Fitting an antibody to a Tenacibaculum UbiC-associated domain

How can a binder cover exposed hydrophobic side chains while also satisfying the charges and backbone groups mixed in among them? That is the problem posed by this site, a stretch of loops, strands and helix on a UbiC transcription regulator-associated domain-containing protein from Tenacibaculum. All structures and outcomes here are computed, and none is measured.

Target sequence: MKRQEIVEQPLFSKKCGHACLSMITGEDIIVIARKLQNYNELSLEKEIMWYLKDKGYNVKMVTKFEMSSDEIPNNSIVRIEDINENGHFVLKQNDVFKDPNIGIVKSYISRKRFTHYLELEL

The binder is an antibody Fv with a heavy chain (HC) and a light chain (LC), each numbered sequentially.

Starting design: VH: QVQLVQSGAEVKKPGSSVKVSCKASGYLFLYSPINWVRQAPGQGLEWIGQIKPLSIRTNYNAKFQGRVTITVDKSTTTAYMELSSLRSEDTAVYFCAGSGNGFSDDPFDYWGQGTTVTVSS VL: DIQMTQSPSSLSASVGDRVTITCKASQDILDDLAWYQQKPGKAPKFLIYYANNRAWGVPDRFSGSGSGTDFTLTISSLQPEDFATYFCQQLFRKPLTFGQGTKLEIK

Co-folded model of the target and the binder:
């Protein structure tokens, strides 16, 4: 399903959730933004999880403070939080994080907490 | 305080190469894209490309593909832009810009002072 | 590539005037547009992001509007320090193209 290895969010945007959805569904970010009527940060439960369920995906949300990257299953949208509690969404696949803002990385260097993940049960 | 300091002006002959440096300080270098933009005399701004320092992911404007290489040195927080096969129309001021969003309360966009590159025979 | 067309290419105005500059994208770019101010001999300065949000430290007289393909930068009461060239830039798809610029001259 993937024509590109990663979908990047536009510079300065809060479209990390749209980019994660795009990597999963294959839809363009513009289609997702129009359908959700939201060009800004998406909520994990009300928008991201709902969108995937509406598209027919089986999804399970896990909330756990202090989780390690190894606990997170592949094929998951992951919420990462900085020290100021600002959230960001990335996709874990093939034991890497596909981060719409910074690229494909194996790990985060400092002060990031994984708080939630939305596992796609395929 | 955020600073991006670029290397000094260069005069080059056609067919040669130039490598411009951009030293960043005062922000989270690894998590912020570095964009390169140029401006020919009396002209507008032209995006050359970008690098994302942590992943080393690059994106180039197709106009420059094959002639431009953008790199970083993570240990010195310095980005580099090298342009080869120089022509007179490459005469311009070259800017680097460190831009951030994501985990910040507000986006930021800090520019270097510019590096004048003159290509003449 | 997405073309960004600014109008007008230049204009003259007096202190206190309301000034409007437009930027049109060749395709839908949602709200992924930034505006910059550039004074002679200086690097561009970040003014507006997401089409309508002022960057930190930008005076309230600057505002942006629009989405899709048509965008506007407005200066509600022109000041002497606003003499500059203004650029839009689309941030939706690479290459991250700029408009050709609008030179604002103070009468």
């Amino acid at each position: 399903m993937k024509r590109q290895e990663i979908v990047e969010q536009p510079l300065f945007s809060k479209k990390c959730g749209h980019a994660c959805l795009s990597m999963i569904t294959g839809e363009d970010i513009i289609v997702i933004a129009r359908k959700l009527q939201n060009y800004n940060e998406l909520s994990l439960e009300k928008e991201i999880m709902w969108y995937l369920k509406d598209k027919g995906y089986n999804v399970k949300m896990v909330t756990k403070f202090e989780m390690s990257s190894d606990e997170i299953p592949n094929n998951s949208i992951v919420r990462i939080e900085d020290i100021n509690e600002n959230g960001h969404f990335v996709l874990k696949q093939n034991d890497v994080f596909k981060d719409p803002n910074i690229g494909i990385v194996k790990s985060y260097i400092s002060r990031k907490r994984f708080t939630h993940y939305l596992e796609l049960e395929l | 305080q955020v600073q991006l300091v670029q290397s000094g002006a260069e005069v080059k002959k056609p067919g040669s190469s130039v490598k411009v440096s951009c030293k960043a300080s005062g922000y989270l270098f690894l998590y912020s894209p570095i964009n390169w933009v140029r401006q020919a005399p009396g002209q507008g701004l032209e995006w050359i490309g970008q690098i994302k320092p942590l992943s080393i992911r690059t994106n180039y404007n197709a106009k420059f593909q094959g002639r431009v290489t953008i790199t970083v040195d993570k240990s010195t927080t310095t980005a580099y832009m090298e342009l080869s096969s120089l022509r007179s129309e490459d005469t311009a001021v070259y800017f680097c810009a460190g831009s951030g969003n994501g985990f910040s309360d507000d986006p930021f966009d800090y520019w270097g002072q510019g590096t004048t590159v003159t290509v003449s025979s | 590539d997405i073309q960004m067309t600014q109008s007008p290419s230049s204009l003259s105005a007096s202190v206190g005037d309301r000034v409007t500059i437009t930027c049109k994208a060749s395709q839908d770019i949602l709200d992924d547009l930034a505006w910059y101010q550039q004074k002679p001999g200086k690097a561009p300065k970040f003014l507006i992001y997401y089409a309508n949000n002022r960057a930190w430290g930008v005076p309230d007289r600057f505002s942006g509007s629009g989405s899709g393909t048509d965008f506007t930068l407005t200066i509600s009461s022109l000041q002497p320090e606003d003499f500059a060239t203004y650029f839009c830039q689309q941030l939706f798809r690479k290459p991250l193209t700029f408009g050709q610029g609008t030179k604002l001259e103070i009468k």

1. HC K52, in CDR-H2, forms a salt bridge with target E8, hydrogen-bonds to the N101 backbone and rests against N101 and I102. Would you expect K to Y at position 52 to loosen the binder's hold? Yes, the predicted hold loosens greatly, and no reliable complex emerges. Tyrosine probably fails because it cannot supply the positive charge that pairs with E8.

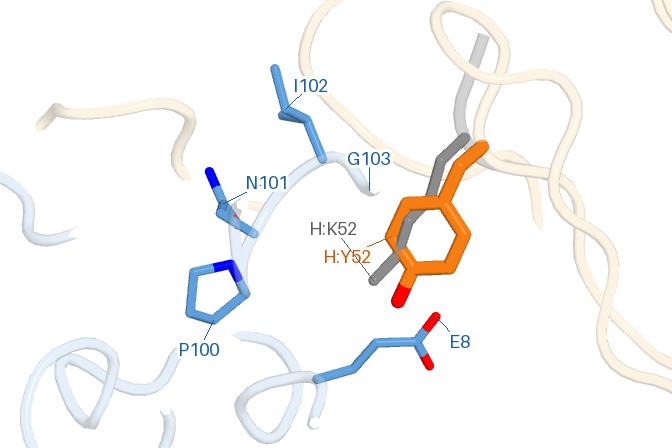
HC K to Y at position 52 near target E8, N101 and I102, with the old side chain gray, the new one orange and target residues blue. Only one of the repeated predictions is pictured each time, with dashes for its possible hydrogen bonds; only those that persist from model to model count as bonds in the text.

2. This round swaps HC L to I at position 54, F to D at 103 and D to Y at 109, plus LC L to E at 30. The old residues touch, respectively, target V105 and I109; I80, D82, N86, H88 and K112; F12; and K15, I30 and Y39. What happens to binding strength? Predicted strength drops sharply, leaving no dependable pose. Replacing a ring with an acid near target I80 and D82 is a plausible cause, but no swap is isolated.

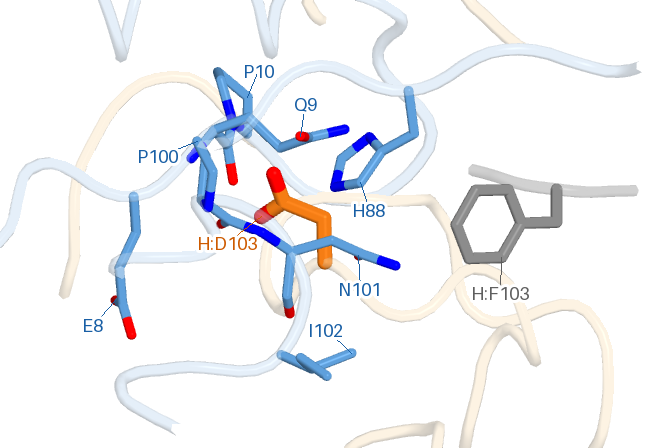
HC F to D at position 103, overlaid on the earlier pose, with target E8, H88 and N101.

3. HC S55 hydrogen-bonds to the target's I102 backbone and touches G103. HC N59 grazes target E8, while HC G100 brushes target F12 and HC D109 lies against it. Do S to G at position 55, N to S at 59, G to P at 100 and D to F at 109 reduce affinity? Yes, predicted affinity falls steeply, and the binder cannot be placed reliably. Proline may distort CDR-H3, though any of these swaps could contribute.

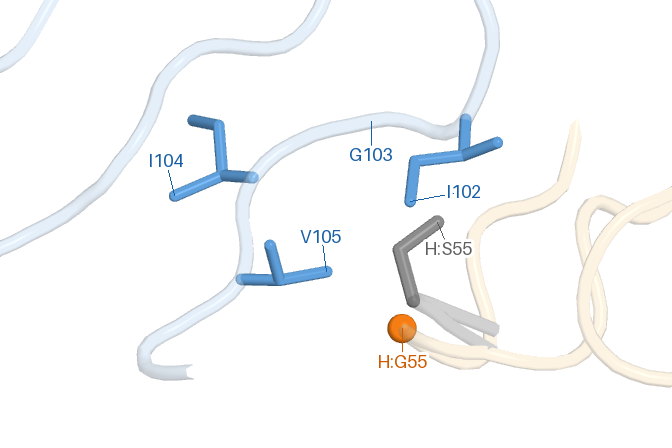
HC S to G at position 55, overlaid on the earlier pose, beside target I102 through V105.

4. HC N101, in CDR-H3, touches target F12 and hydrogen-bonds to the backbone of F12 and S13. Could you tell me whether N to Q at position 101 loses or gains affinity? It gains predicted affinity and becomes the best design so far. The longer amide keeps the F12 contact but loses those hydrogen bonds, while LC L30 trades target K15 for R34. These contacts do not readily explain the gain.

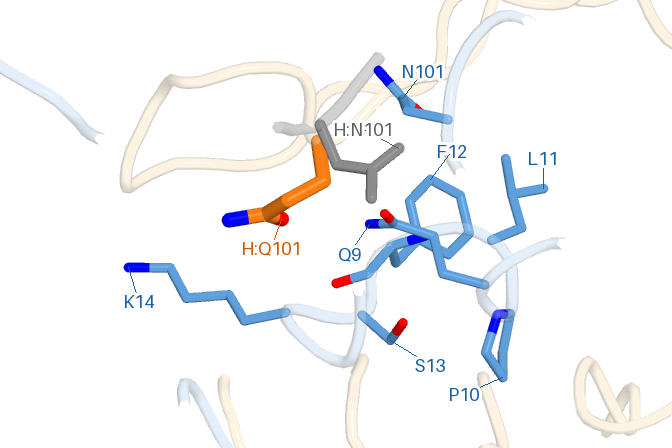
HC N to Q at position 101 beside target L11, F12 and S13.

5. HC L54, in CDR-H2, now nestles against target I102, V105 and I109. Would you expect L to S at position 54 to weaken the hold? Yes, the modelled hold is far weaker, with no trustworthy pose. A small, polar serine probably leaves this hydrophobic patch uncovered.

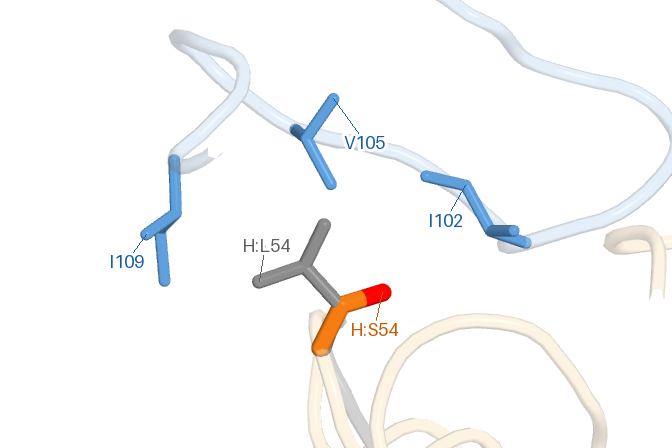
HC L to S at position 54, overlaid on the earlier pose, with target I102, V105 and I109.

6. HC K52 still pairs with target E8 and contacts N101 and I102. What is the impact of K to W at position 52? Computed binding strength decreases severely, again without a reliable complex. Both aromatic replacements remove the charge and add bulk, suggesting that this spot needs a slender, positive side chain.

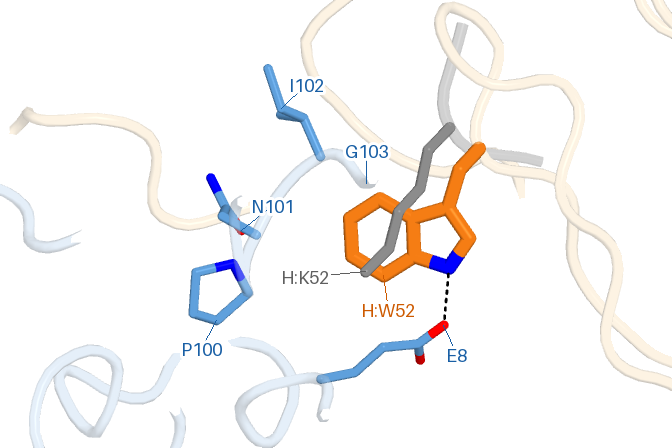
HC K to W at position 52 near target E8, N101 and I102.

7. HC Y31, in CDR-H1, touches target I102 and K112 and hydrogen-bonds to I109 and S110. HC R57, in CDR-H2, contacts target Q4 and I6 and forms a salt bridge with E8. Do Y to E at position 31 and R to Y at 57 reduce affinity? No, they raise predicted affinity, and both enter the best design so far. HC E31 keeps the hydrogen bonds and adds a salt bridge with target K112, while HC Y57 lies across target R3, I6 and E8. The new charge pair, the ring's packing or both may outweigh the lost bridge to E8.

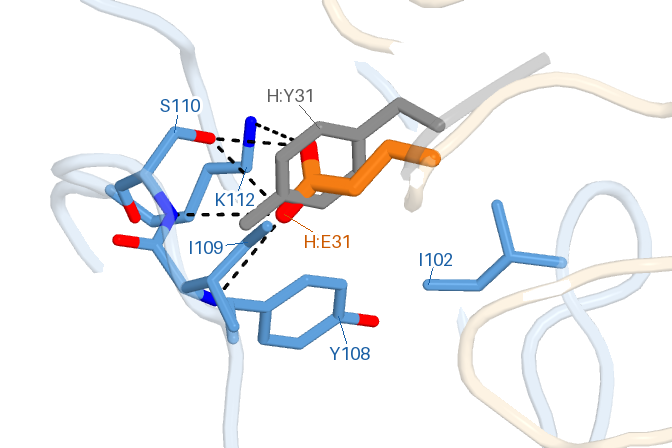
HC Y to E at position 31 beside target I109, S110 and K112.

8. LC Y50, in CDR-L2, lies along target F12, S13 and K14 and hydrogen-bonds to their backbone. Does Y to F at position 50 lose or gain affinity? Neither, as predicted affinity is about the same, and tyrosine stays. Phenylalanine keeps the packing without the hydrogen bonds, so the hydroxyl seems to add little here, perhaps because water serves that backbone equally well.

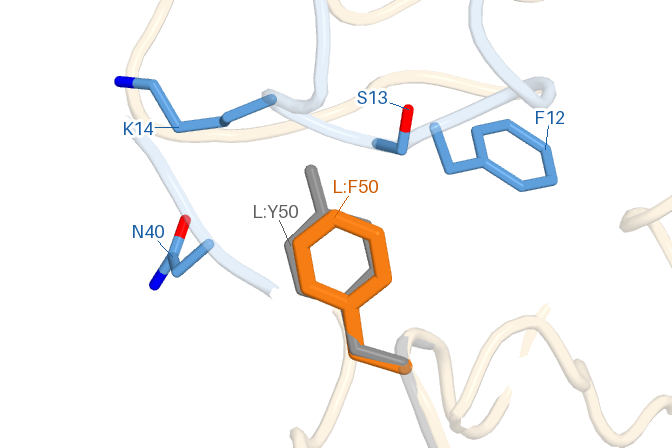
LC Y to F at position 50 beside target F12, S13 and K14.

9. HC E31 engages target I109, S110 and K112, and HC S55 meets target I102 and G103. LC Y50 follows target F12 through K14, and LC L91 touches target L11 and F12. Would you expect HC E to I at position 31 and S to N at 55, with LC Y to H at 50 and L to Y at 91, to loosen the hold? Yes, the predicted hold loosens drastically, and no convincing pose remains. Losing the K112 salt bridge or crowding L11 and F12 could be responsible, but the effects cannot be separated.

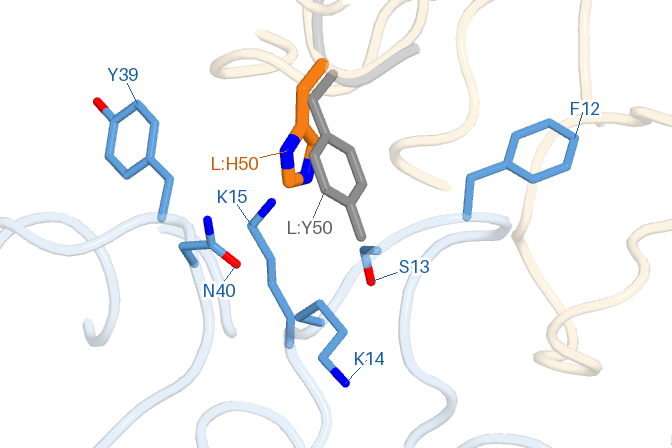
LC Y to H at position 50, overlaid on the earlier pose, with target F12 through K15, Y39 and N40.

10. LC L91, in CDR-L3, sits against target L11 and F12. How does L to W at position 91 affect binding strength? Predicted strength decreases, so leucine stays. Tryptophan touches both residues and gains a backbone-to-backbone hydrogen bond with L11, but HC S99 loses its contact with target L11. A large ring probably disturbs the space shared by the two chains, which would also fit round 9.

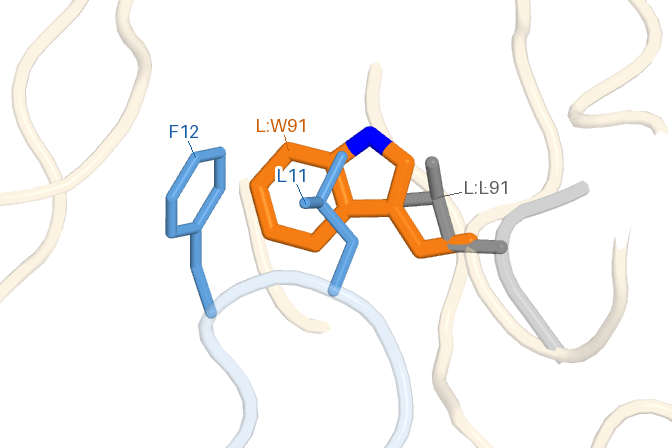
LC L to W at position 91 against target L11 and F12.

11. HC P33 touches target L11, and HC S104 skims target K14 and N86. LC D31 pairs with target K15 and touches Y39, while LC F92 meets target I30. Do HC P to T at position 33 and S to G at 104, with LC D to E at 31 and F to I at 92, reduce affinity? No, they raise predicted affinity greatly, and all four join the best design so far. LC I92 reaches both target I29 and I30, while LC E31 keeps Y39 but loses the K15 salt bridge. HC T33 and G104 make only glancing contact. Elsewhere, HC N59 gains a hydrogen bond to target E8 and HC Q101 one to the target's S13 backbone, while LC Y50 leaves target F12. Better helix packing and resettled loops may both help, but no single swap can be credited.

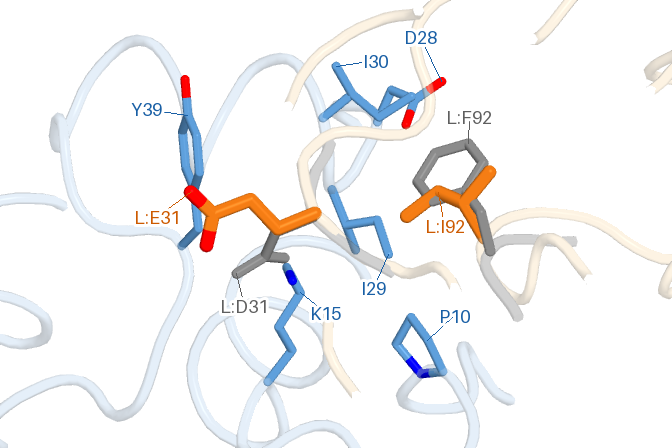
LC F to I at position 92 and D to E at 31, with target K15, I29, I30 and Y39.

12. HC N59 hydrogen-bonds to target E8, and LC R93 forms a salt bridge with target D28 and touches I30. Does the variant with HC N to F at position 59 and LC R to M at 93 lose or gain affinity? It loses predicted affinity and is set aside. HC F59 merely rests on target E8, LC M93 finds no lasting contact, and HC hydrogen bonds to target R3 and S13 disappear. Each swap deprives a target acid of a polar partner, so either could account for the decline.

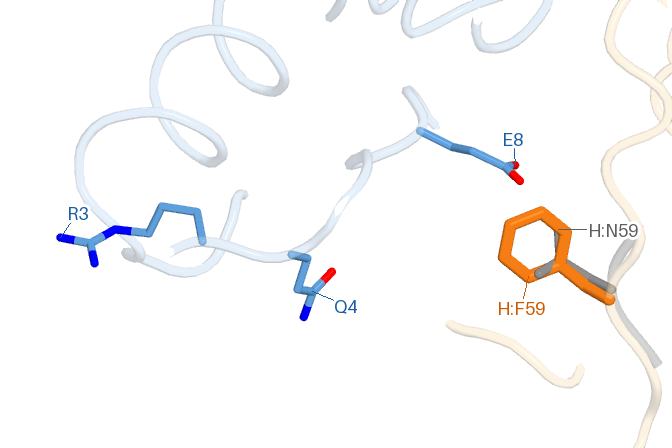
HC N to F at position 59 near target R3, Q4 and E8.

13. HC S55 hydrogen-bonds to the target's I102 backbone and touches G103 and I104. HC F103, in CDR-H3, sits among target I80 through D82, N86 through H88, and K112. Would you expect S to G at position 55 and F to W at 103 to loosen the hold? No, the predicted hold is essentially unchanged, and neither swap is kept. HC G55 bonds to target I102 through its own backbone, and HC W103 retains nearly all the old contacts. Both seem tolerated, unless their effects cancel, so the other swaps in round 3 are likelier causes of that loss.

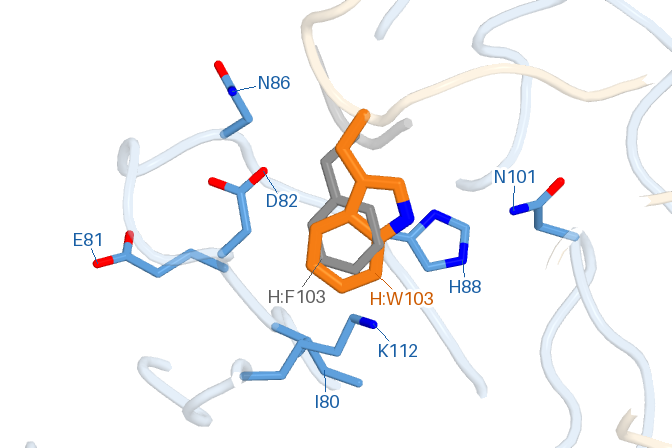
HC F to W at position 103 among target I80, D82, N86, H88 and K112.

14. LC I92, in CDR-L3, covers the target's helix residues I29 and I30. What is the impact of I to Y at position 92? Predicted binding strength decreases sharply, so isoleucine stays. Tyrosine hydrogen-bonds to target D28 and keeps I30 but loses I29, while LC L30 loses target R34 and LC Y50 loses its packing against target Y39. The earlier phenylalanine also missed I29, suggesting that a compact, branched side chain fits this helix better than a ring.

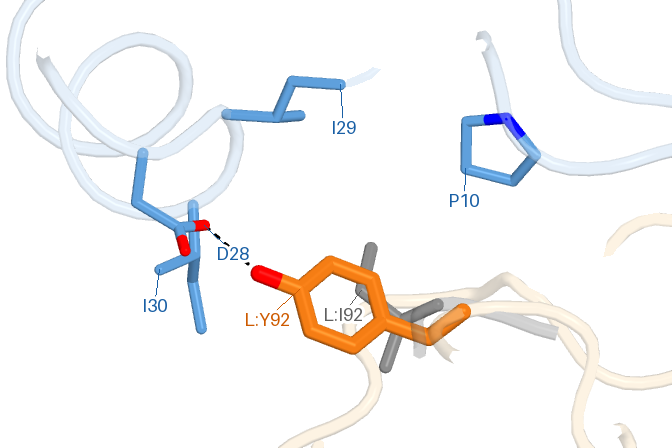
LC I to Y at position 92 beside target D28, I29 and I30.

The best design overall comes from round 11 and is predicted to bind far more strongly than the start. It carries HC E31, T33, Y57, Q101 and G104, with LC E31 and I92.

Final design: VH: QVQLVQSGAEVKKPGSSVKVSCKASGYLFLESTINWVRQAPGQGLEWIGQIKPLSIYTNYNAKFQGRVTITVDKSTTTAYMELSSLRSEDTAVYFCAGSGQGFGDDPFDYWGQGTTVTVSS VL: DIQMTQSPSSLSASVGDRVTITCKASQDILEDLAWYQQKPGKAPKFLIYYANNRAWGVPDRFSGSGSGTDFTLTISSLQPEDFATYFCQQLIRKPLTFGQGTKLEIK

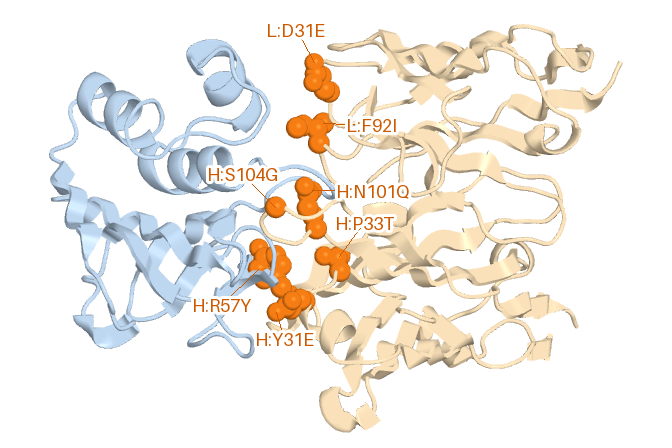
The final complex, with the target pale blue, the binder pale orange and side chains that differ from the start as orange spheres.

What, then, does this target want? The predictions favor nonpolar side chains of the right size on its hydrophobic patches: leucine at HC 54 near target V105, leucine at LC 91 against target L11 and F12, and isoleucine at LC 92 against target I29 and I30. Target F12 is also surrounded by CDR-H3, where glutamine is preferred to asparagine at HC 101. Aromatic rings suit HC 103, near target I80 and H88, and LC 50.

Around these patches, the predictions favor matched charges and polar partners, most clearly lysine at HC 52 for target E8. Tests of combined swaps also support glutamate at HC 31 for target K112, tyrosine at HC 57 across target R3, I6 and E8, asparagine at HC 59 for target E8, and arginine at LC 93 for target D28. They argue against rings at HC 52, serine at HC 54, tryptophan at LC 91 and tyrosine at LC 92, and against accepting poorer packing for the sake of an added hydrogen bond.